How does an antibody hold a surface that is both greasy and positively charged? The site on this DUF1905 domain-containing protein from Microbacterium poses that problem, with aromatic side chains along its strands and an arginine-rich loop beside them.

The target sequence is: MADPRLEVYRRDQVYPVRMIIEFDGDVFRWDAREDSAWFFTAVPPELSEEIREIPRPYRGFGSVRVRAQIGGSEWSTSIFPGSSGSYVLPLKKKVRDAESLVEGGPVSVRLEVLDG

The starting antibody Fv is: VH: QVQLTESGPGLVAPSQSLSITCTVSGFSRTIQDMHWVRQPPGKGLEWLVVIWADGDADYNSALKSRLSISKDNSKSQVFLKMNSLQTDDTAMYYCARMDYDDYWGQGTTLTVSS VL: DIELTQSPATLSVTPGDSVSLSCRASQSLELRFHWYQQKSHESPRLLIKYIFFLESGIPSRFSGSGSGTDFTLSINSVETEDFGMYFCQQMYDYRVTFGGGTKLEIK

Modelled complex:
Amino acid sequence: MADPRLEVYRRDQVYPVRMIIEFDGDVFRWDAREDSAWFFTAVPPELSEEIREIPRPYRGFGSVRVRAQIGGSEWSTSIFPGSSGSYVLPLKKKVRDAESLVEGGPVSVRLEVLDG
Amino acid sequence: QVQLTESGPGLVAPSQSLSITCTVSGFSRTIQDMHWVRQPPGKGLEWLVVIWADGDADYNSALKSRLSISKDNSKSQVFLKMNSLQTDDTAMYYCARMDYDDYWGQGTTLTVSS
Amino acid sequence: DIELTQSPATLSVTPGDSVSLSCRASQSLELRFHWYQQKSHESPRLLIKYIFFLESGIPSRFSGSGSGTDFTLSINSVETEDFGMYFCQQMYDYRVTFGGGTKLEIK
């Protein structure tokens, strides 16, 4: 379930934009070597479009800084544009272990978009 | 369609300064990120500089004392200046976008020779 | 500054072979690592962004893998249009570095 709160602001104003989204997704593994497996969950396409349209400084190669929360884990990271245009959130081992996330399993995510 | 076109003097003497221009066409808005990259004959790619949408810039640390970058949004142009040219500055010079898109110009050749 | 070291410098293959190109970074890049292709007399073009994600229009025989400091570009069943130069690129600290390149050439 997505529940974004959006404060829109223009490029000529110096105010932070706060966008908070919540969604359910699946944990998926991407083309990883045994010693460096990468796991992700995808931001739903419609929410990804909303994030992409936030006016922001173009200092960063397409990634968006976020504060992520899954269960009891909360951390700052980035989401990255994937091949399909949806953003992907990396799921680090520390978070996967703490929240019992497994490949193919569900995950509930809250993101606060920090670039904006 | 977005197109990037480099233009420059072609041949310059050592110790002189270079000015080259990247003209953006097919894009009706403020210039976003724009990079300059050079490639000496038969060699690899060397990144030089980026100018961001807000006008700030980040430079290749080895070359920053000789480089400056600016833009004119009303003309859709980005300008690279390089001082104190030497023969090893001979290269193909590209402007490029690397943010969400991948656009490169065809390049303009600079030869530094007496 | 972040250094990228590509190997091998040249890779000679017959069409139909499968190959891997290596790039090593002097520090961890997380996901901020990309692959470019440059064919003879052409400008570079982006193949793979953020280690793994094929750019639009890039054939599925290309794939990327790696983590941290070690990255690999793989081409399954090389085709004649694949010959050319391949460069790795990092964008970790908003200053860009390219690797020295790997030339993929016909045997």

H: and L: mark the binder's heavy and light chains, each numbered sequentially, and target residues have no prefix. Every structure and every effect on binding here comes from computational prediction, not experiment. Each mutant is built on the best design so far, the incumbent, and compared with it.

How does H:I31R alter the interaction? It is predicted to enhance it. The CDR-H1 isoleucine has no steady partner, while the arginine lies near R56, an unpromising pairing of like charges. A new salt bridge from H:R29 to E53 may compensate. This mutant becomes the incumbent.

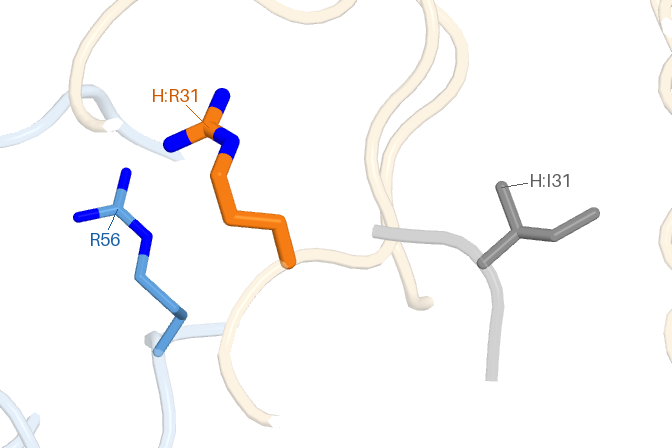
H:I31R near R56, with the old binder overlaid on the new pose, the old side chain gray, the new one orange and target residues blue. Here and below, any dashes link polar atoms that lie close in one sampled model; some don't hold up in repeat predictions, and the text doesn't count them.

Which way does H:D99K move binding? Sharply downward, in the model. The CDR-H3 aspartate touches F61 and hydrogen-bonds to the G62 backbone, whereas lysine reaches to Y58, and the E53 salt bridge disappears. A long cation probably suits this positive loop poorly.

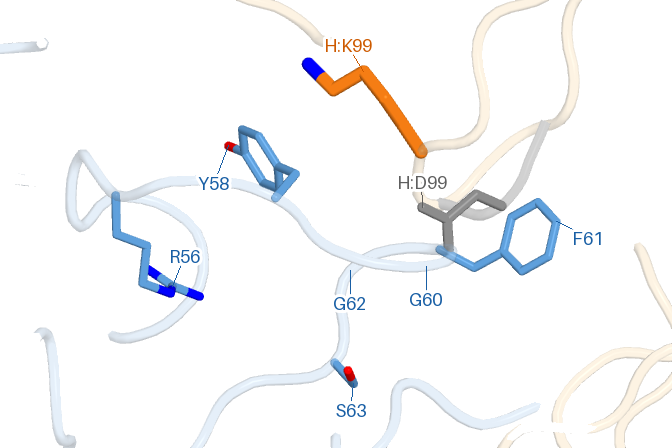
H:D99K with R56, Y58 and the stretch from G60 to S63.

Would H:W52S strengthen the grip? No, predicted binding stays roughly level. The CDR-H2 tryptophan covers R59, G60 and F61, and serine only grazes R59. New contacts from H:M98 and L:H34 to F61 may make up the difference.

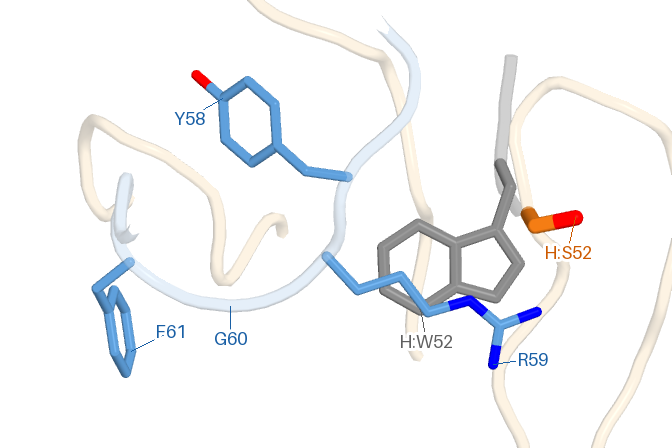
H:W52S beside Y58, R59, G60 and F61.

What does L:M91I do to the interaction? The model has it improving. Both side chains rest against F61 from CDR-L3, but the stiffer, branched isoleucine may fit the ring better. H:D54 also gains a salt bridge to R59. The mutation joins H:I31R in the incumbent.

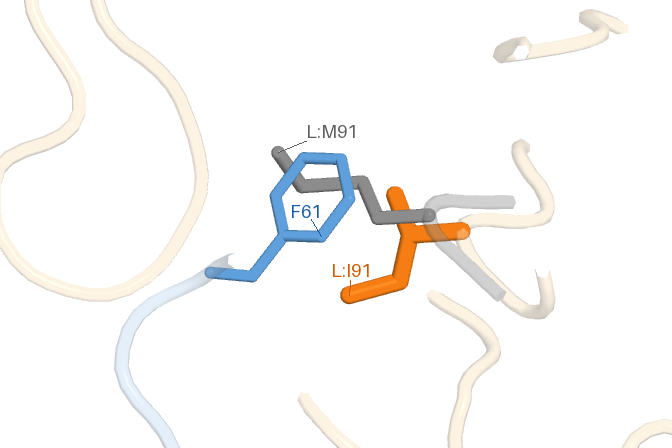
L:M91I next to F61.

In which direction does L:L31F take binding? Steeply down, by prediction. The CDR-L1 leucine nestles among W38, F40 and F80. Phenylalanine keeps these and adds P90, but neighboring L:R32 loses F80, which suggests that the ring crowds the spot.

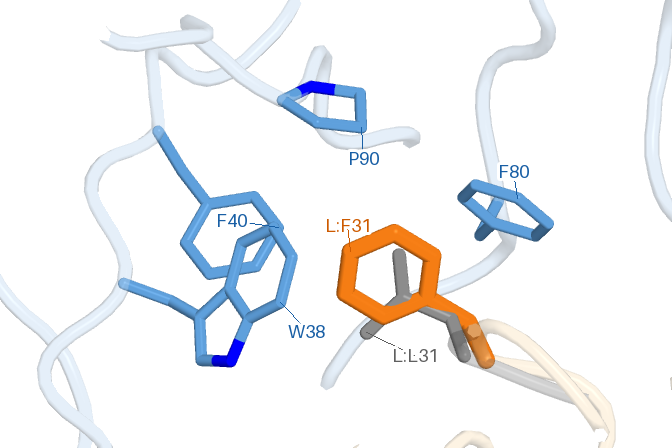
L:L31F among W38, F40, F80 and P90.

Would H:Y100F, L:R32P and L:F53I together tighten the hold? No, the predicted hold is far weaker, with no reliable binding mode. They remove the tyrosine hydroxyl that can bond to R52, the arginine that bonds to S63, and a ring lying against W30, F40, G82 and V88. The blame cannot be divided.

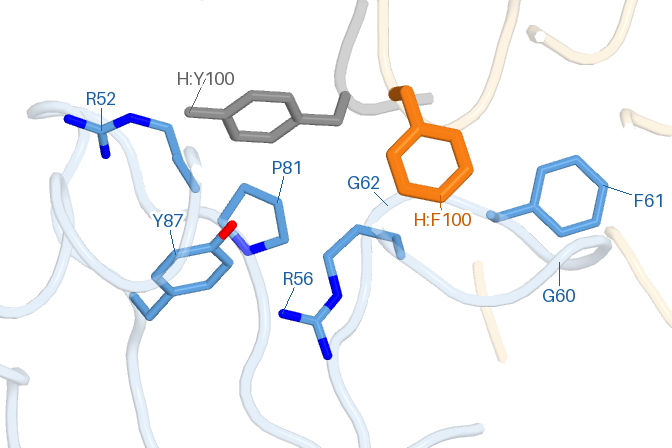
H:Y100F overlaid on the earlier pose, near R52, R56, F61 and P81.

How do L:R32A, L:F53E and L:D93W affect the interaction? It is predicted to be greatly diminished, and the model finds no convincing placement. L:D93 only brushes F61, so losing the arginine's contacts or putting a charge against W30 and F40 seems likelier to matter, though neither is isolated.

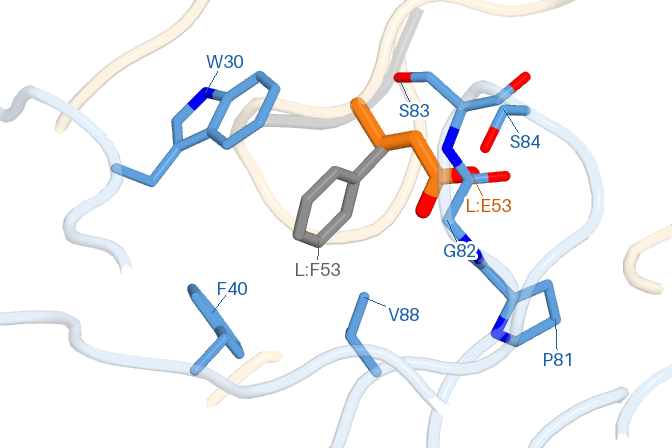
L:F53E overlaid on the earlier pose, near W30, F40, G82 and V88.

Where does L:I51G send binding? Far downward, in the prediction. Neither residue steadily touches the target, yet L:K49 loses P81, L:F53 loses G82, and L:L54 loses its backbone hydrogen bond to S83. Glycine may loosen CDR-L2, which the larger side chain braces.

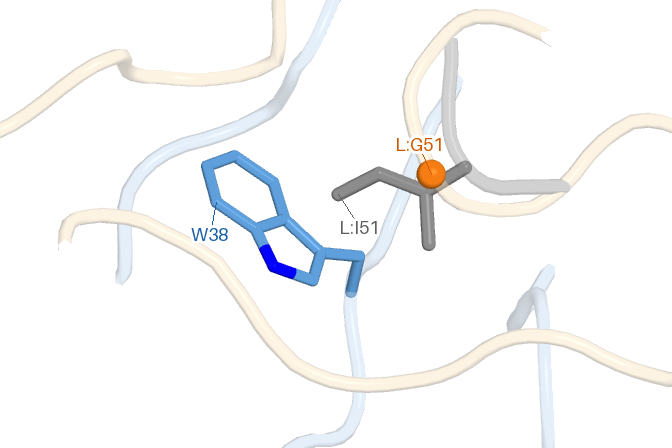
L:I51G near W38.

Would L:F52G firm up the grip? No, the computed grip is about the same. Phenylalanine contacts W30, A32, W38 and F40, while glycine hardly reaches W30. Apparently the neighbors fill in: L:I51 now meets W30 and W38, and the L:G66 backbone bonds to W38.

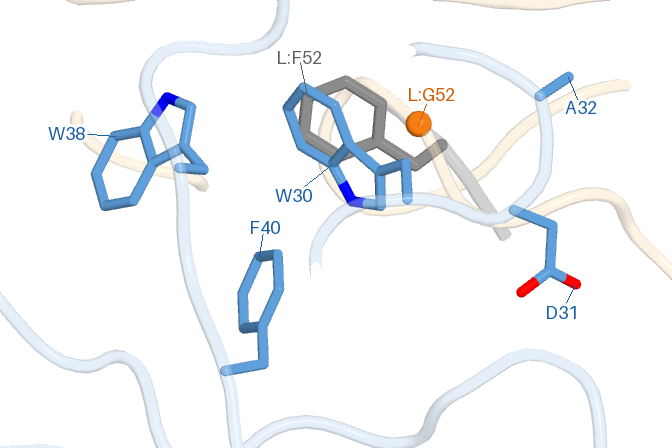
L:F52G beside W30, A32, W38 and F40.

How does L:I51L change the interaction? It leaves the predicted interaction essentially unaltered. Leucine just skims W38 and the other contacts persist, consistent with this position needing bulk to support its loop.

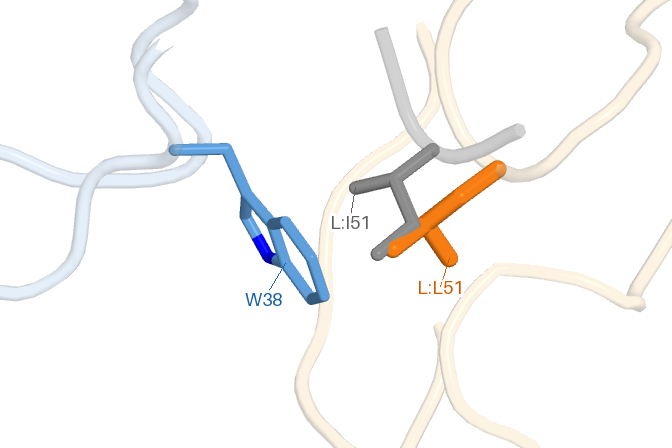
L:I51L near W38.

Does H:Y100D move binding up or down? Neither, to any real extent, says the model. The CDR-H3 tyrosine hydrogen-bonds to R52 and leans on R52 and P81, while aspartate only grazes G62 and P81. The tyrosine's contacts appear dispensable.

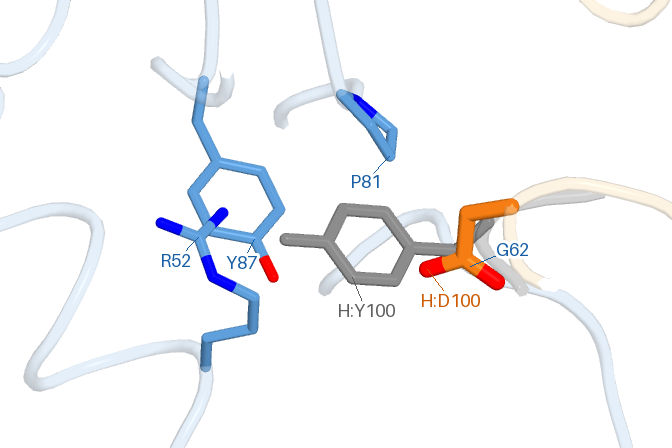
H:Y100D with R52, G62, P81 and Y87.

Would L:L31R strengthen the hold? No, it is predicted to weaken it severely, leaving no trustworthy pose. A charged group is probably unwelcome where leucine sits among the rings of W38, F40 and F80.

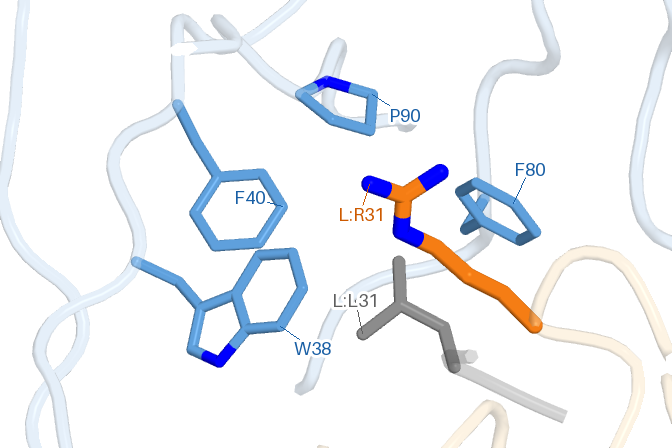
L:L31R with W38, F40, F80 and P90.

What does H:Y100I do to the interaction? Little, by prediction. Isoleucine trades R52 and P81 for G62, and the H:D54 salt bridge goes as small contacts appear elsewhere. With both an acid and a branched hydrocarbon tolerated, this position looks permissive.

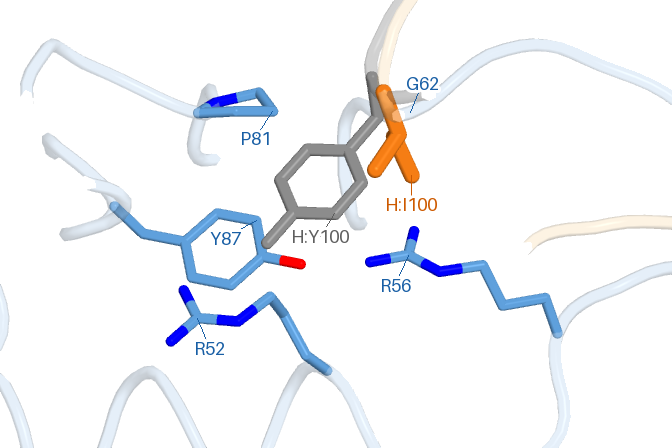
H:Y100I with R52, R56, G62 and P81.

Which way do L:L31M, L:F53W and L:D93Y push binding? Strongly downward, in the model. Methionine keeps leucine's aromatic partners and tyrosine still only brushes F61, but tryptophan lacks the V88 contact, and the L:L54 bond to S83 breaks. The larger ring may displace CDR-L2, though the mutations are not separated.

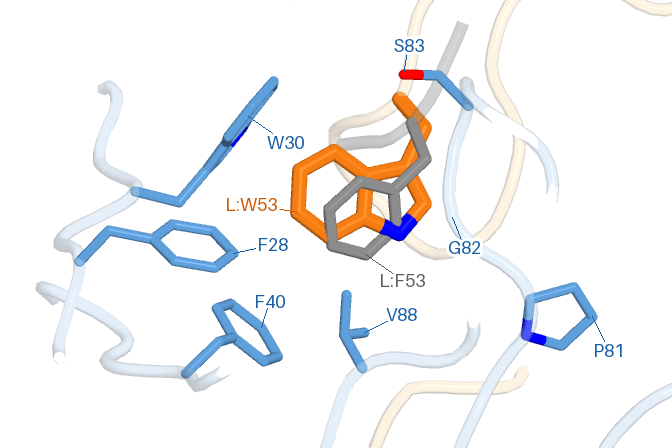
L:F53W among W30, F40, G82, S83 and V88.

Would H:D54E, L:L54F and L:I91T improve the grip? No, the predicted grip weakens, and the binder shifts. Glutamate gives up the aspartate's contacts with Y58 and R59, phenylalanine lacks the backbone bond to S83, and threonine scarcely reaches F61. Any of these could contribute.

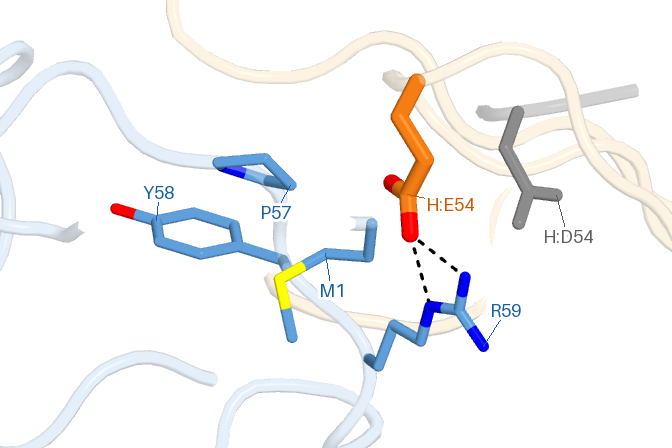
H:D54E near P57, Y58 and R59.

How do L:F53N, L:L54Y and L:I91Y alter the interaction? It is predicted to be much diminished. The binder moves: asparagine keeps W30 and meets F80 but loses F40, G82 and V88, while L:Y54 leaves S83 for D31 and R33. L:Y91 spreads across R59 to F61 as H:W52 loses F61. The new contacts seem a poor trade.

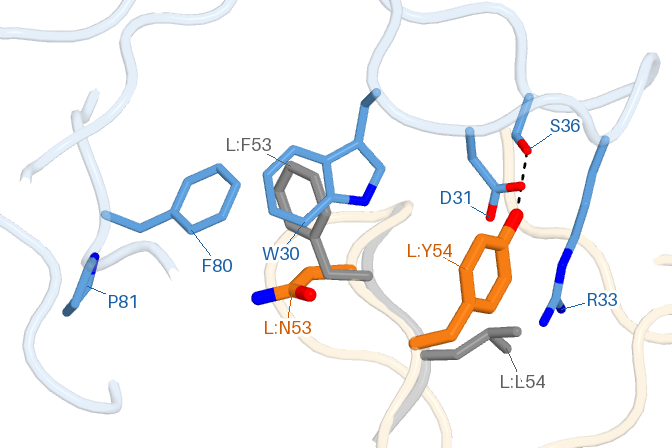
L:F53N and L:L54Y near W30, D31, R33 and F80, with the old binder overlaid on the new pose.

Where do H:D99A, H:D102Y and L:F52L take binding? Upward: predicted binding improves. Alanine swaps the G62 hydrogen bond for contact with F61, which tyrosine grazes from a previously idle position. Leucine keeps W30, W38 and F40, and L:I51 now reaches W38 too. Snugger nonpolar packing may be the reason, but no single mutation can take credit. All three enter the incumbent.

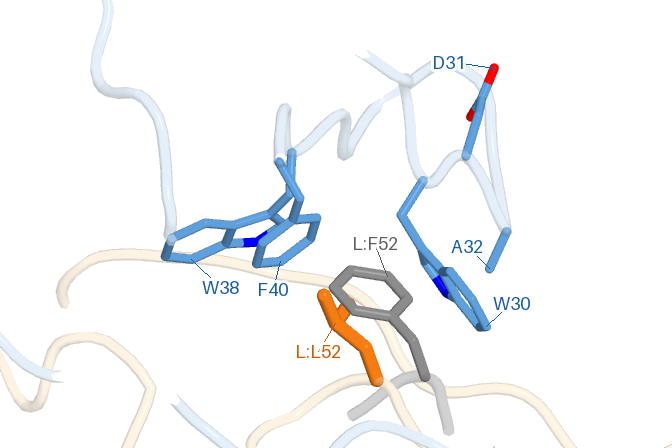
L:F52L beside W30, A32, W38 and F40.

Would H:W52Y strengthen the grip? No, the modelled grip is far weaker. Tyrosine abandons R59, G60 and F61 and only skims P57, while H:A53 loses its packing and backbone bond with Y58. Since serine was tolerated in an earlier incumbent, lost bulk alone is an unlikely explanation; tyrosine may instead disturb how the loops meet.

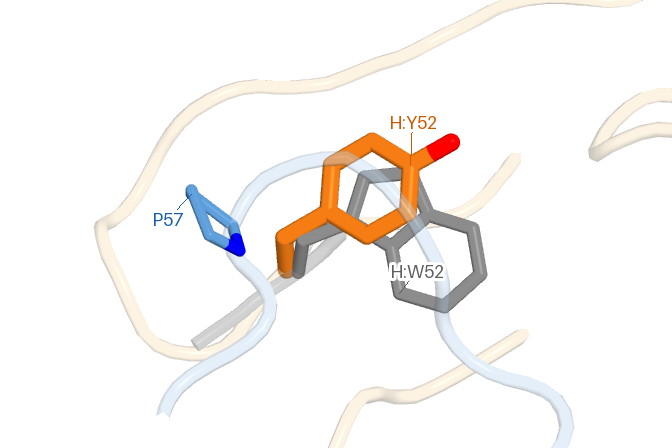
H:W52Y near P57, with the old binder overlaid on the new pose.

The best design overall carries H:I31R, H:D99A, H:D102Y, L:M91I and L:F52L. It is predicted to bind far better than the start, with a confidently modelled interface.

Its sequence is: VH: QVQLTESGPGLVAPSQSLSITCTVSGFSRTRQDMHWVRQPPGKGLEWLVVIWADGDADYNSALKSRLSISKDNSKSQVFLKMNSLQTDDTAMYYCARMAYDYYWGQGTTLTVSS VL: DIELTQSPATLSVTPGDSVSLSCRASQSLELRFHWYQQKSHESPRLLIKYILFLESGIPSRFSGSGSGTDFTLSINSVETEDFGMYFCQQIYDYRVTFGGGTKLEIK

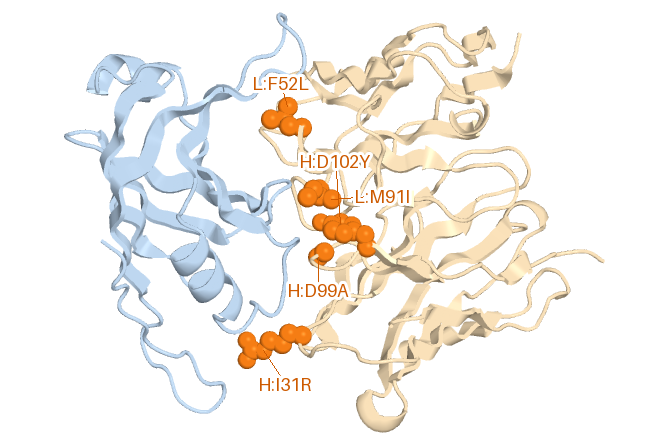
The final complex, with the target pale blue, the binder pale orange and the mutated side chains as orange spheres.

So what does this target want? On its aromatic strands, the predictions favor well-fitted hydrophobic side chains: leucine at L:31 against W38, F40 and F80, and an aliphatic residue at L:51 to support CDR-L2 and its backbone bond to S83. Phenylalanine at L:53 and arginine at L:32 look worth keeping, although they were only changed in combinations. L:52 and H:100 allow more freedom.

On the loop, the predictions favor a nonpolar surround for F61, with isoleucine at L:91 and, less certainly, alanine at H:99 and tryptophan at H:52. Aspartates at H:54 and H:56 pair with R59, while arginine at H:31 ends up bonded to the R56 backbone, so like charge is not always a liability. The predictions argue against phenylalanine or arginine at L:31, glycine at L:51, lysine at H:99 and tyrosine at H:52.